# Nanobody variants against signal peptidase II

The target was bacterial signal peptidase II: MSAFPTPELDKILKEKDIQGEQQRQTLLAKTQQWLHENAVKYGINRAYIFGSVTRPYKFHPGSDVDIAVENINPELHFEAISILSYYLGREVDIILLKNCHFAHRIREEGILWTTDN

The starting nanobody, numbered sequentially along its chain, was: QVQLQESGGGLVQAGGSLRLSCTTSGFTARGGESSWFRQAPGEEREFVGAIFGSDGMTDYADSVKGRFTISRDNAKNTFYLQMNSLKTEDTAVYYCARLVLSLFGLYYAVWGQGTQVTVSS

Structure prediction before any mutation:
């Protein structure tokens, strides 16, 4: 048996895990919806959602939403970040894969979005 | 404009440890990665490791895996290289670098000035 039993603390922590996971699923879905409706206007035809938002029970109140794109109109890049961040109510990163050491891991592990949907 | 400054270099005996810091000033960068490189005399600059994404995804050169750890403190605009089990082969000038997205949507690399790490036997 570990330290002193804390049933009330354990219950609160479990409820936060469930709420965090529901938030994760909601944000992931909203991100996919935003890409469906807006990506082409920003020059995005292929993107990967990655990081904690894609991993069950790994998304926390301070977590960002991370997106990697194969292409984006550079003049609209900051606008896309700003608009999506406002839409999600959360910090968002949108990064260009061709400048990234982690591109192969992101392509392997990320959730693909593409205009072919 | 974004500027980087390394600190924490010095002389350390083999088997010892050292922590380097890299502090960013200027505009807060969004996206991209934060990296450490090193260059020994007469050699090309080589990748040491990087940290990326909001979750702190990391990757390391094979020569330092298991001995070096990158971490960051976003509140201080600082990222770190913790170097353990140092070897004489780790002697080099260490540079931090960040890939920064400009206000016009162009990526550019920003480099620090370098900090000397010397590992004596």
């Amino acid at each position: 048996m570990s330290a002193f039993p804390t049933p009330e603390l354990d219950k609160i922590l479990k409820e936060k895990d469930i709420q965090g996971e529901q938030q994760r699923q909601t944000l992931l879905a909203k991100t996919q919806q935003w890409l469906h409706e807006n990506a082409v206007k920003y020059g995005i035809n292929r993107a990967y959602i990655f990081g904690s938002v894609t991993r069950p029970y790994k998304f926390h109140p301070g977590s960002d939403v991370d997106i990697a794109v194969e292409n984006i109109n550079p003049e609209l890049h900051f606008e896309a970040i700003s608009i999506l961040s406002y839409y999600l109510g959360r910090e968002v990163d949108i990064i260009l894969l061709k400048n990234c050491h982690f591109a192969h891991r992101i392509r392997e592990e990320g959730i693909l979005w593409t205009t072919d949907n | 404009q974004v500027q980087l400054q390394e600190s924490g270099g010095g002389l350390v005996q083999a088997g010892g440890s050292l922590r380097l810091s890299c502090t960013t000033s200027g505009f807060t960068a969004r996206g991209g990665e934060s990296s450490w490189f090193r260059q020994a005399p007469g050699e090309e600059r080589e990748f040491v490791g990087a940290i990326f994404g909001s979750d702190g995804m990391t990757d390391y050169a094979d020569s330092v895996k298991g001995r070096f750890t990158i971490s960051r403190d976003n509140a201080k605009n600082t990222f770190y290289l913790q170097m353990n089990s140092l070897k004489t082969e780790d002697t080099a000038v260490y540079y931090c670098a960040r890939l920064v997205l400009s206000l016009f949507g162009l990526y550019y690399a920003v480099w620090g000035q370098g900090t000397q790490v010397t590992v004596s036997s």

All structures and effects on binding described here were computed, not measured.

## Step 1: S102I+G105E

The CDR3 pair S102I+G105E ranked far lower than the starting design, which remained the current lead. Binder Ser102 had only grazed target Phe78, and binder Gly105 had lain lightly against target Pro74 and His77. The variant could not be placed reliably, so its contacts were unknown, and neither replacement could be blamed alone.

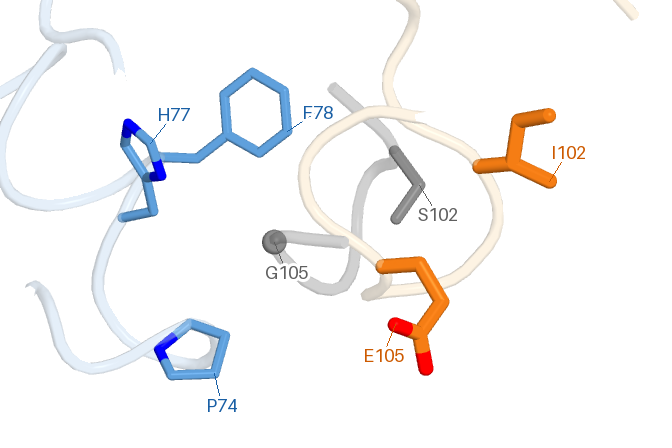
S102I+G105E laid onto the earlier pose near target Pro74, His77 and Phe78, with old side chains gray, new ones orange and target residues blue. Only one of the repeated predictions is pictured each time, with dashes for its possible hydrogen bonds; the text counts only contacts that most of the models share.

## Step 2: L101V

L101V, also in CDR3, gave a poorer predicted binder and was dropped. The leucine had rested against target His77 and Phe78, whereas the valine variant had no dependable binding geometry. Valine is shorter and branches nearer the backbone, so it may not have reached those rings.

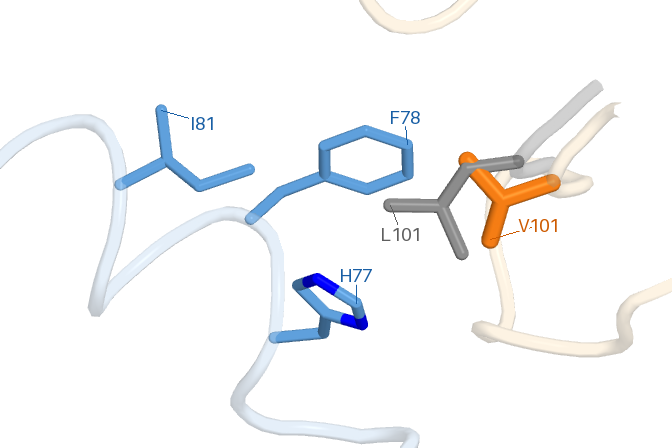
L101V beside target His77, Phe78 and Ile81.

## Step 3: G31V+G105M

G31V+G105M was greatly inferior by the score and was set aside. In the binder, CDR1 Gly31 had brushed target Asp93 and Ile95, and CDR3 Gly105 had brushed target Pro74 and His77. No trustworthy complex emerged for the variant. Replacing glycines can crowd a loop or restrict its backbone, but either site could have been responsible.

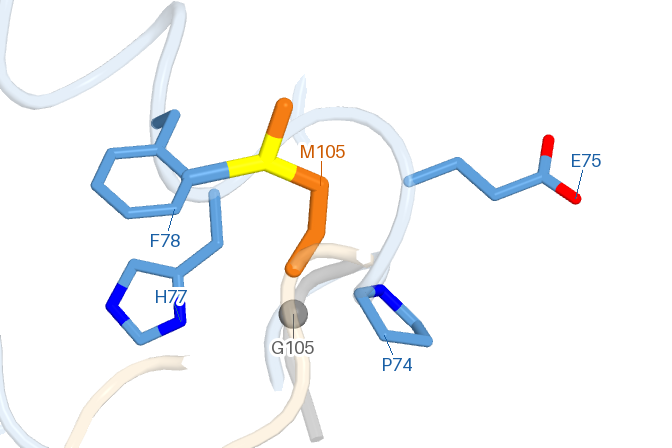
G105M with target Pro74, Glu75, His77 and Phe78.

## Step 4: F52L

With F52L in CDR2, the design ranked far higher and became the current lead. The phenylalanine had contacted target Phe50, Ile95, Cys100, Phe102 and Ile106, of which leucine kept Phe50, Ile95 and Phe102. Elsewhere, binder Ala29 came to rest on target Phe78, and binder Ser54 gained a hydrogen bond to the backbone of target Asp64. The smaller, more flexible side chain probably fitted this hydrophobic patch more comfortably, letting its neighbors settle.

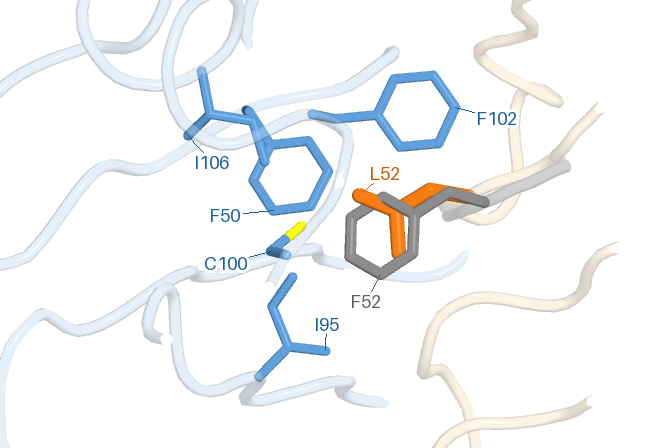
F52L among target Phe50, Ile95, Cys100, Phe102 and Ile106.

## Step 5: L103I

The CDR3 replacement L103I left the ranking essentially unchanged and was not kept. Both isomers made only glancing contact with target Phe78, so moving the branch point presumably mattered little.

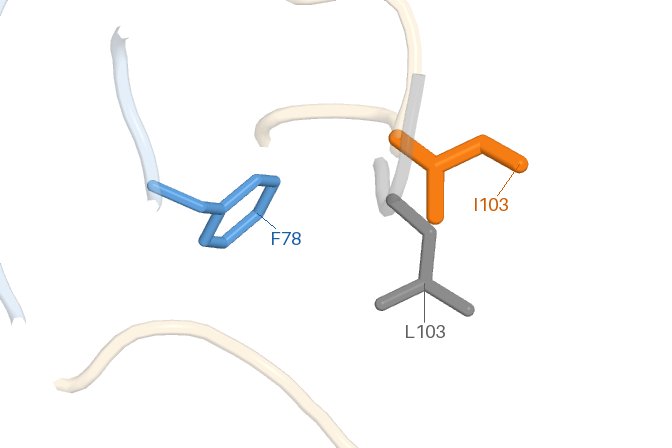
L103I next to target Phe78.

## Step 6: A50I+F104I

A much poorer predicted binder came from A50I+F104I, and the current lead stood. The binder's CDR2 Ala50 had sat against target Phe102, while its CDR3 Phe104 had scarcely reached target Pro74. The variant's placement was too uncertain to interpret. Isoleucine may have been too bulky for the alanine's space, although this step did not separate the two replacements.

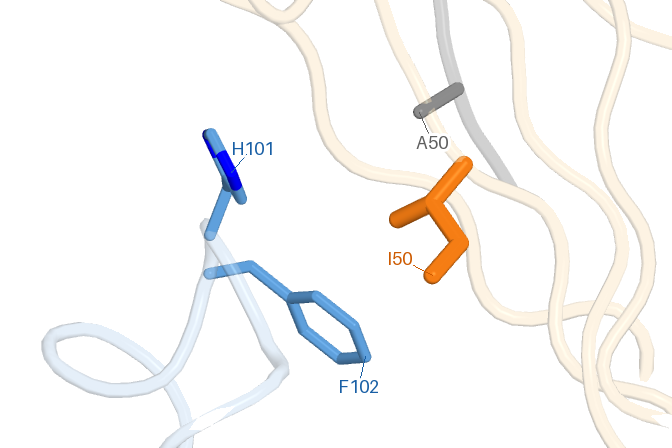
A50I beside target His101 and Phe102.

## Step 7: G31R

G31R in CDR1 ranked about level with the current lead and was not adopted. The glycine backbone had hydrogen-bonded to target Asp93, but arginine only skimmed that residue, forming no salt bridge despite its opposite charge.

The binder also lost a salt bridge from Arg30 to target Asp64, and hydrogen bonds from Ser54 to that aspartate's backbone and from Asp55 to target Ser52. New packing of binder Asp55 against target Gly51, and binder Tyr107 against target His77, may have compensated.

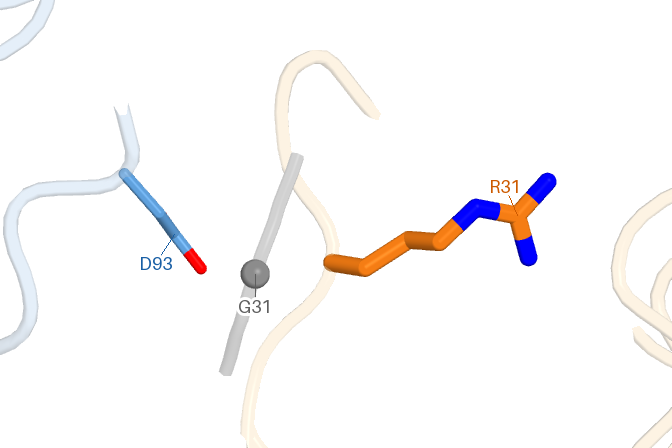
G31R near target Asp93.

## Step 8: L101I+S102G

By the score, the CDR3 pair L101I+S102G was comparable to the current lead, which was retained. Isoleucine preserved the leucine's contacts with target His77 and Phe78, while glycine gave up the serine's faint touch on Phe78. The two contacts gained by binder Ala29 and Ser54 in step 4 also disappeared. A hydrophobic side chain of leucine's size apparently sufficed at position 101, at least in this pairing.

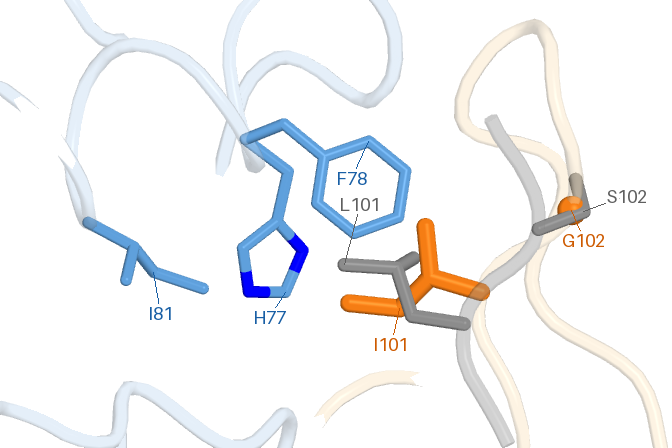
L101I+S102G with target His77, Phe78 and Ile81.

## Step 9: A29L+I51T

A29L+I51T ranked better, and both replacements joined F52L in the current lead. In CDR1, the alanine's packing against target Phe78 gave way to light leucine contacts with target Ile81 and Ile94. In CDR2, threonine hardly met target Phe102, just as isoleucine had, and binder Glu33 lost its packing against that ring. These contacts did not explain the gain, and neither replacement was tested alone.

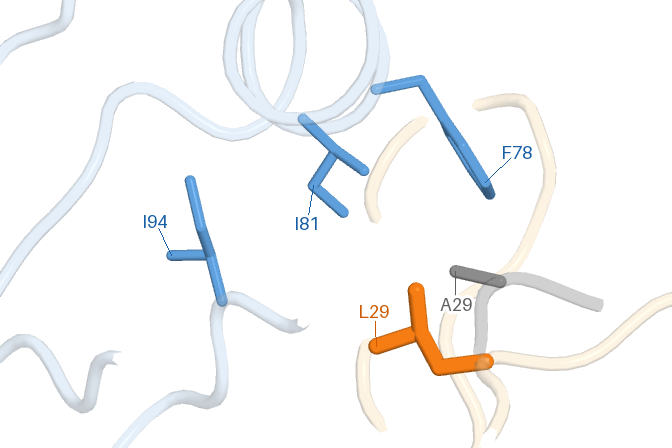
A29L near target Phe78, Ile81 and Ile94.

## Step 10: L101R

L101R ranked far worse than the current lead and was discarded. Arginine kept the leucine's contact with target His77 but lost Phe78. Binder Leu103 also left that phenylalanine, although binder Leu29 gained it, and binder Asp55 stopped packing against target Ser52. A long, charged side chain likely suited this aromatic surface poorly.

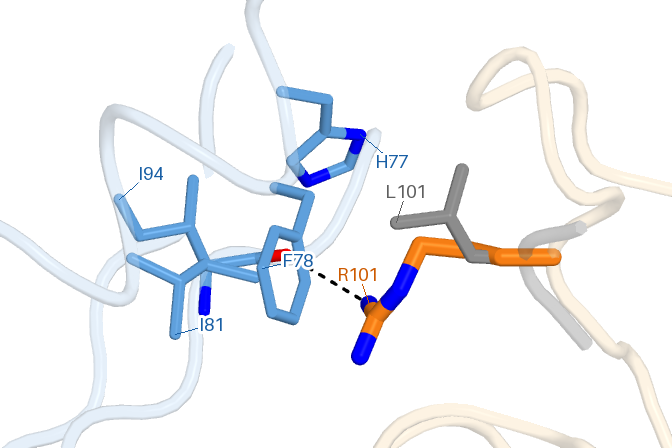
L101R with target His77, Phe78, Ile81 and Ile94.

## Step 11: F27N+D55N

The combination F27N+D55N was inferior by the score and went no further. The binder's CDR1 Phe27 had leaned on target Phe78, whereas asparagine found no stable partner. Its CDR2 Asp55 had hydrogen-bonded to both the backbone and side chain of target Ser52; asparagine there merely lay against target Gly51 and Ser52. Losing the aromatic contact, the hydrogen bonds or both may have outweighed removing a negative charge near target Asp66.

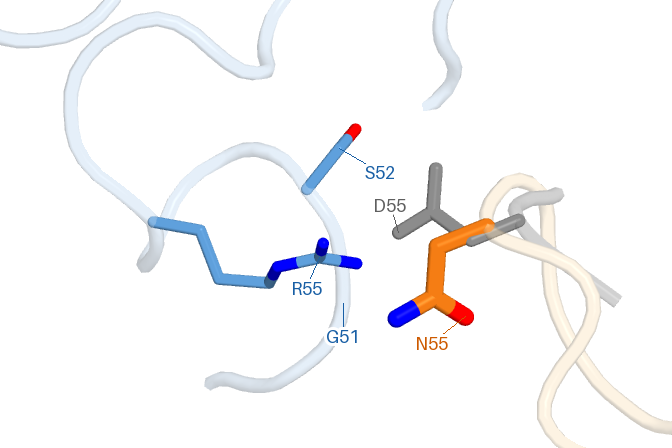
D55N beside target Gly51, Ser52 and Arg55.

## Step 12: L101N

The L101N variant ranked lower, so leucine stayed. Where leucine had covered target His77 and Phe78, asparagine made only a marginal contact with His77. Because the two side chains are similar in shape, the loss of hydrophobic character was the likely cause.

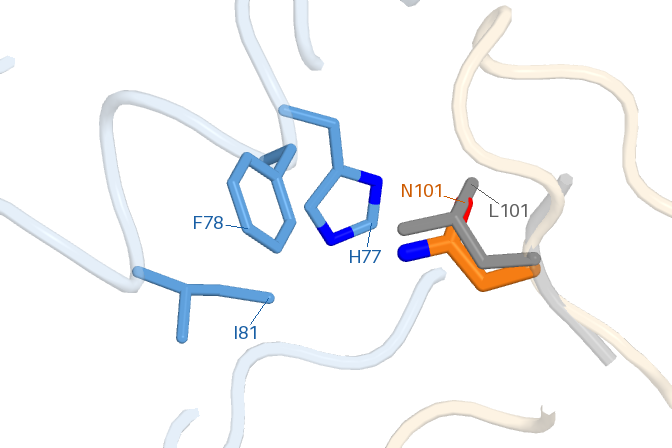
L101N near target His77, Phe78 and Ile81.

## Step 13: L101G+F104R

L101G+F104R produced a poorer predicted binder and was not carried forward. Neither new CDR3 residue held a consistent contact, so the leucine's packing against target His77 and Phe78 vanished, as did the phenylalanine's slight touch on target Pro74. Binder Leu103 also lost target Phe78, while binder Tyr107 gained a hydrogen bond to target His77. This fitted a need for hydrophobic bulk at position 101, though F104R may have contributed.

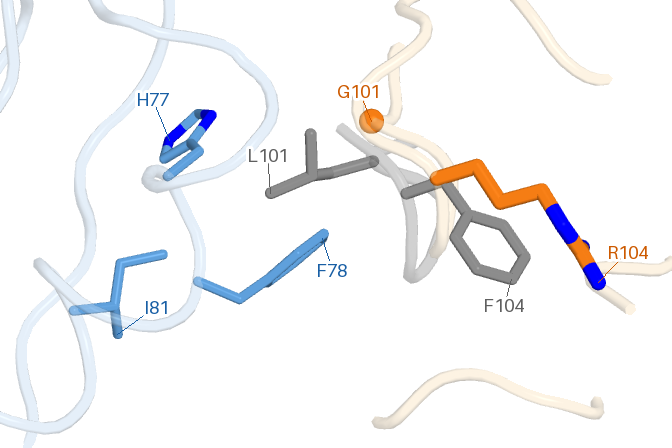
L101G+F104R with target His77, Phe78 and Ile81.

## Step 14: T51R

T51R in CDR2 ranked worse, and threonine was retained. Both side chains only just reached target Phe102, and the one change elsewhere was added packing of binder Leu29 against target Phe78. The contacts offered no clear reason for the decline.

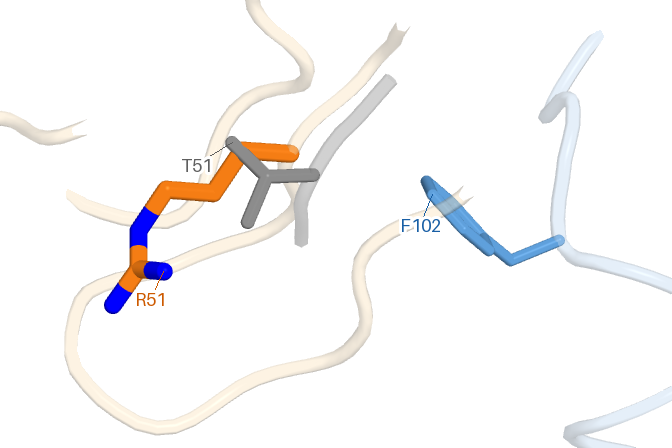
T51R next to target Phe102.

## Step 15: L52F

The reversion L52F was far inferior by the score, leaving the current lead in place. Leucine had contacted target Phe50 and Phe102, and phenylalanine added Ile95, Cys100 and Ile106. Binder Leu99 gained target Asn99, and binder Tyr107 hydrogen-bonded to the backbone of target Leu96, but binder Leu103 lost target Phe78. As in step 4, the side chain with fewer contacts ranked higher, suggesting that fit mattered more than coverage.

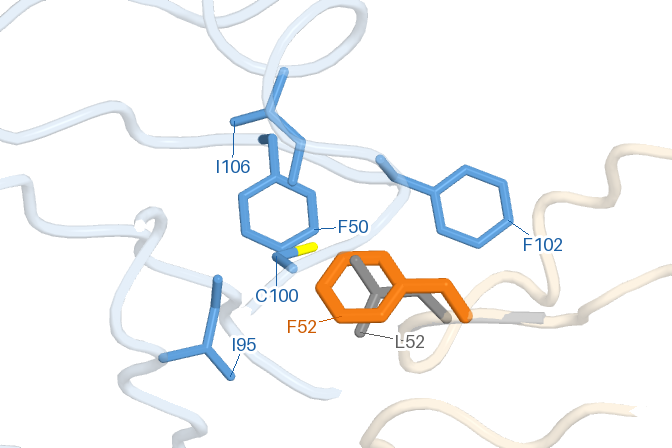
L52F among target Phe50, Ile95, Cys100, Phe102 and Ile106.

## Step 16: D55K

D55K in CDR2 made a much poorer predicted binder and was rejected. Lysine formed salt bridges with target Asp64, Asp66 and Asp93, but gave up the aspartate's hydrogen bonds to target Ser52, and binder Ser54 lost its packing against target Asp64. Those hydrogen bonds, also absent in step 11, seemed to be worth more than matching the acidic patch with a positive charge.

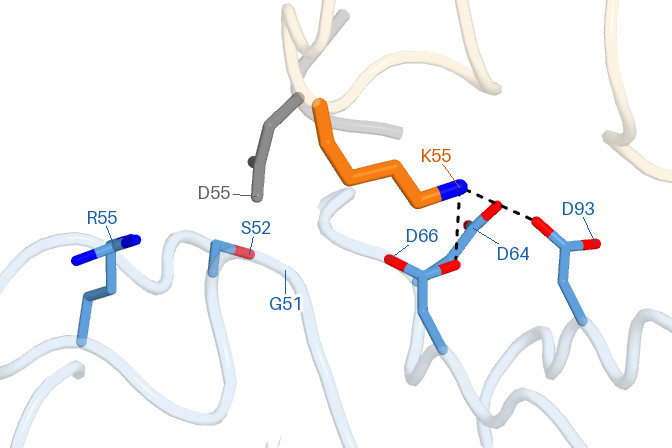
D55K with target Gly51, Ser52, Arg55, Asp64, Asp66 and Asp93.

## The final design and what the predictions favored

The best design carried A29L+I51T+F52L and ranked far higher than the start, with moderate confidence in its predicted interface.

Its sequence was: QVQLQESGGGLVQAGGSLRLSCTTSGFTLRGGESSWFRQAPGEEREFVGATLGSDGMTDYADSVKGRFTISRDNAKNTFYLQMNSLKTEDTAVYYCARLVLSLFGLYYAVWGQGTQVTVSS

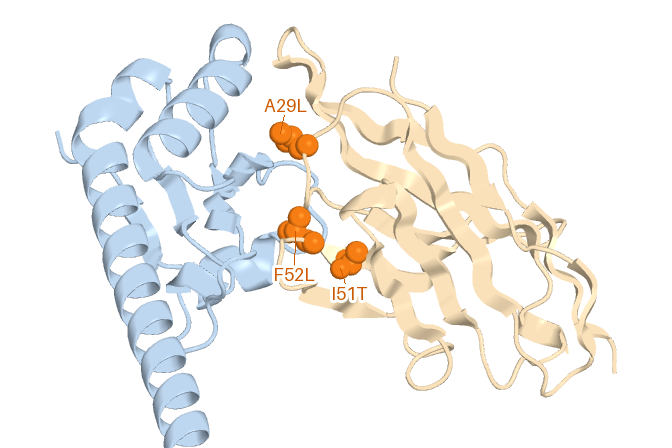
The whole final complex, with the target pale blue, the binder pale orange and side chains that differ from the start as orange spheres.

In CDR2, the predictions strongly favored leucine over phenylalanine at position 52, facing target Phe50 and Phe102. They also favored aspartate at 55, hydrogen-bonded to target Ser52. In CDR3, they favored leucine, or possibly isoleucine, at 101 against target His77 and Phe78, with binder Phe27 and Leu103 sharing the latter ring.

Other contacts supported the model but were not tested individually. Binder Ser54 hydrogen-bonded to target Asp66, binder Glu33 and Asp59 to target His101, and the backbone of binder Thr58 to target Arg105. The binder's small Ala50 sat against target His101 and Phe102.

Among binder replacements, the predictions argued against short, polar or charged side chains at 101, lysine at 55 and arginine at 51. Pairs that replaced Gly105 or enlarged Ala50 also ranked far lower, with the individual causes unresolved. Overall, they favored well-fitted aliphatic side chains on the target's aromatic patches and preserved hydrogen bonds over extra bulk or extra salt bridges.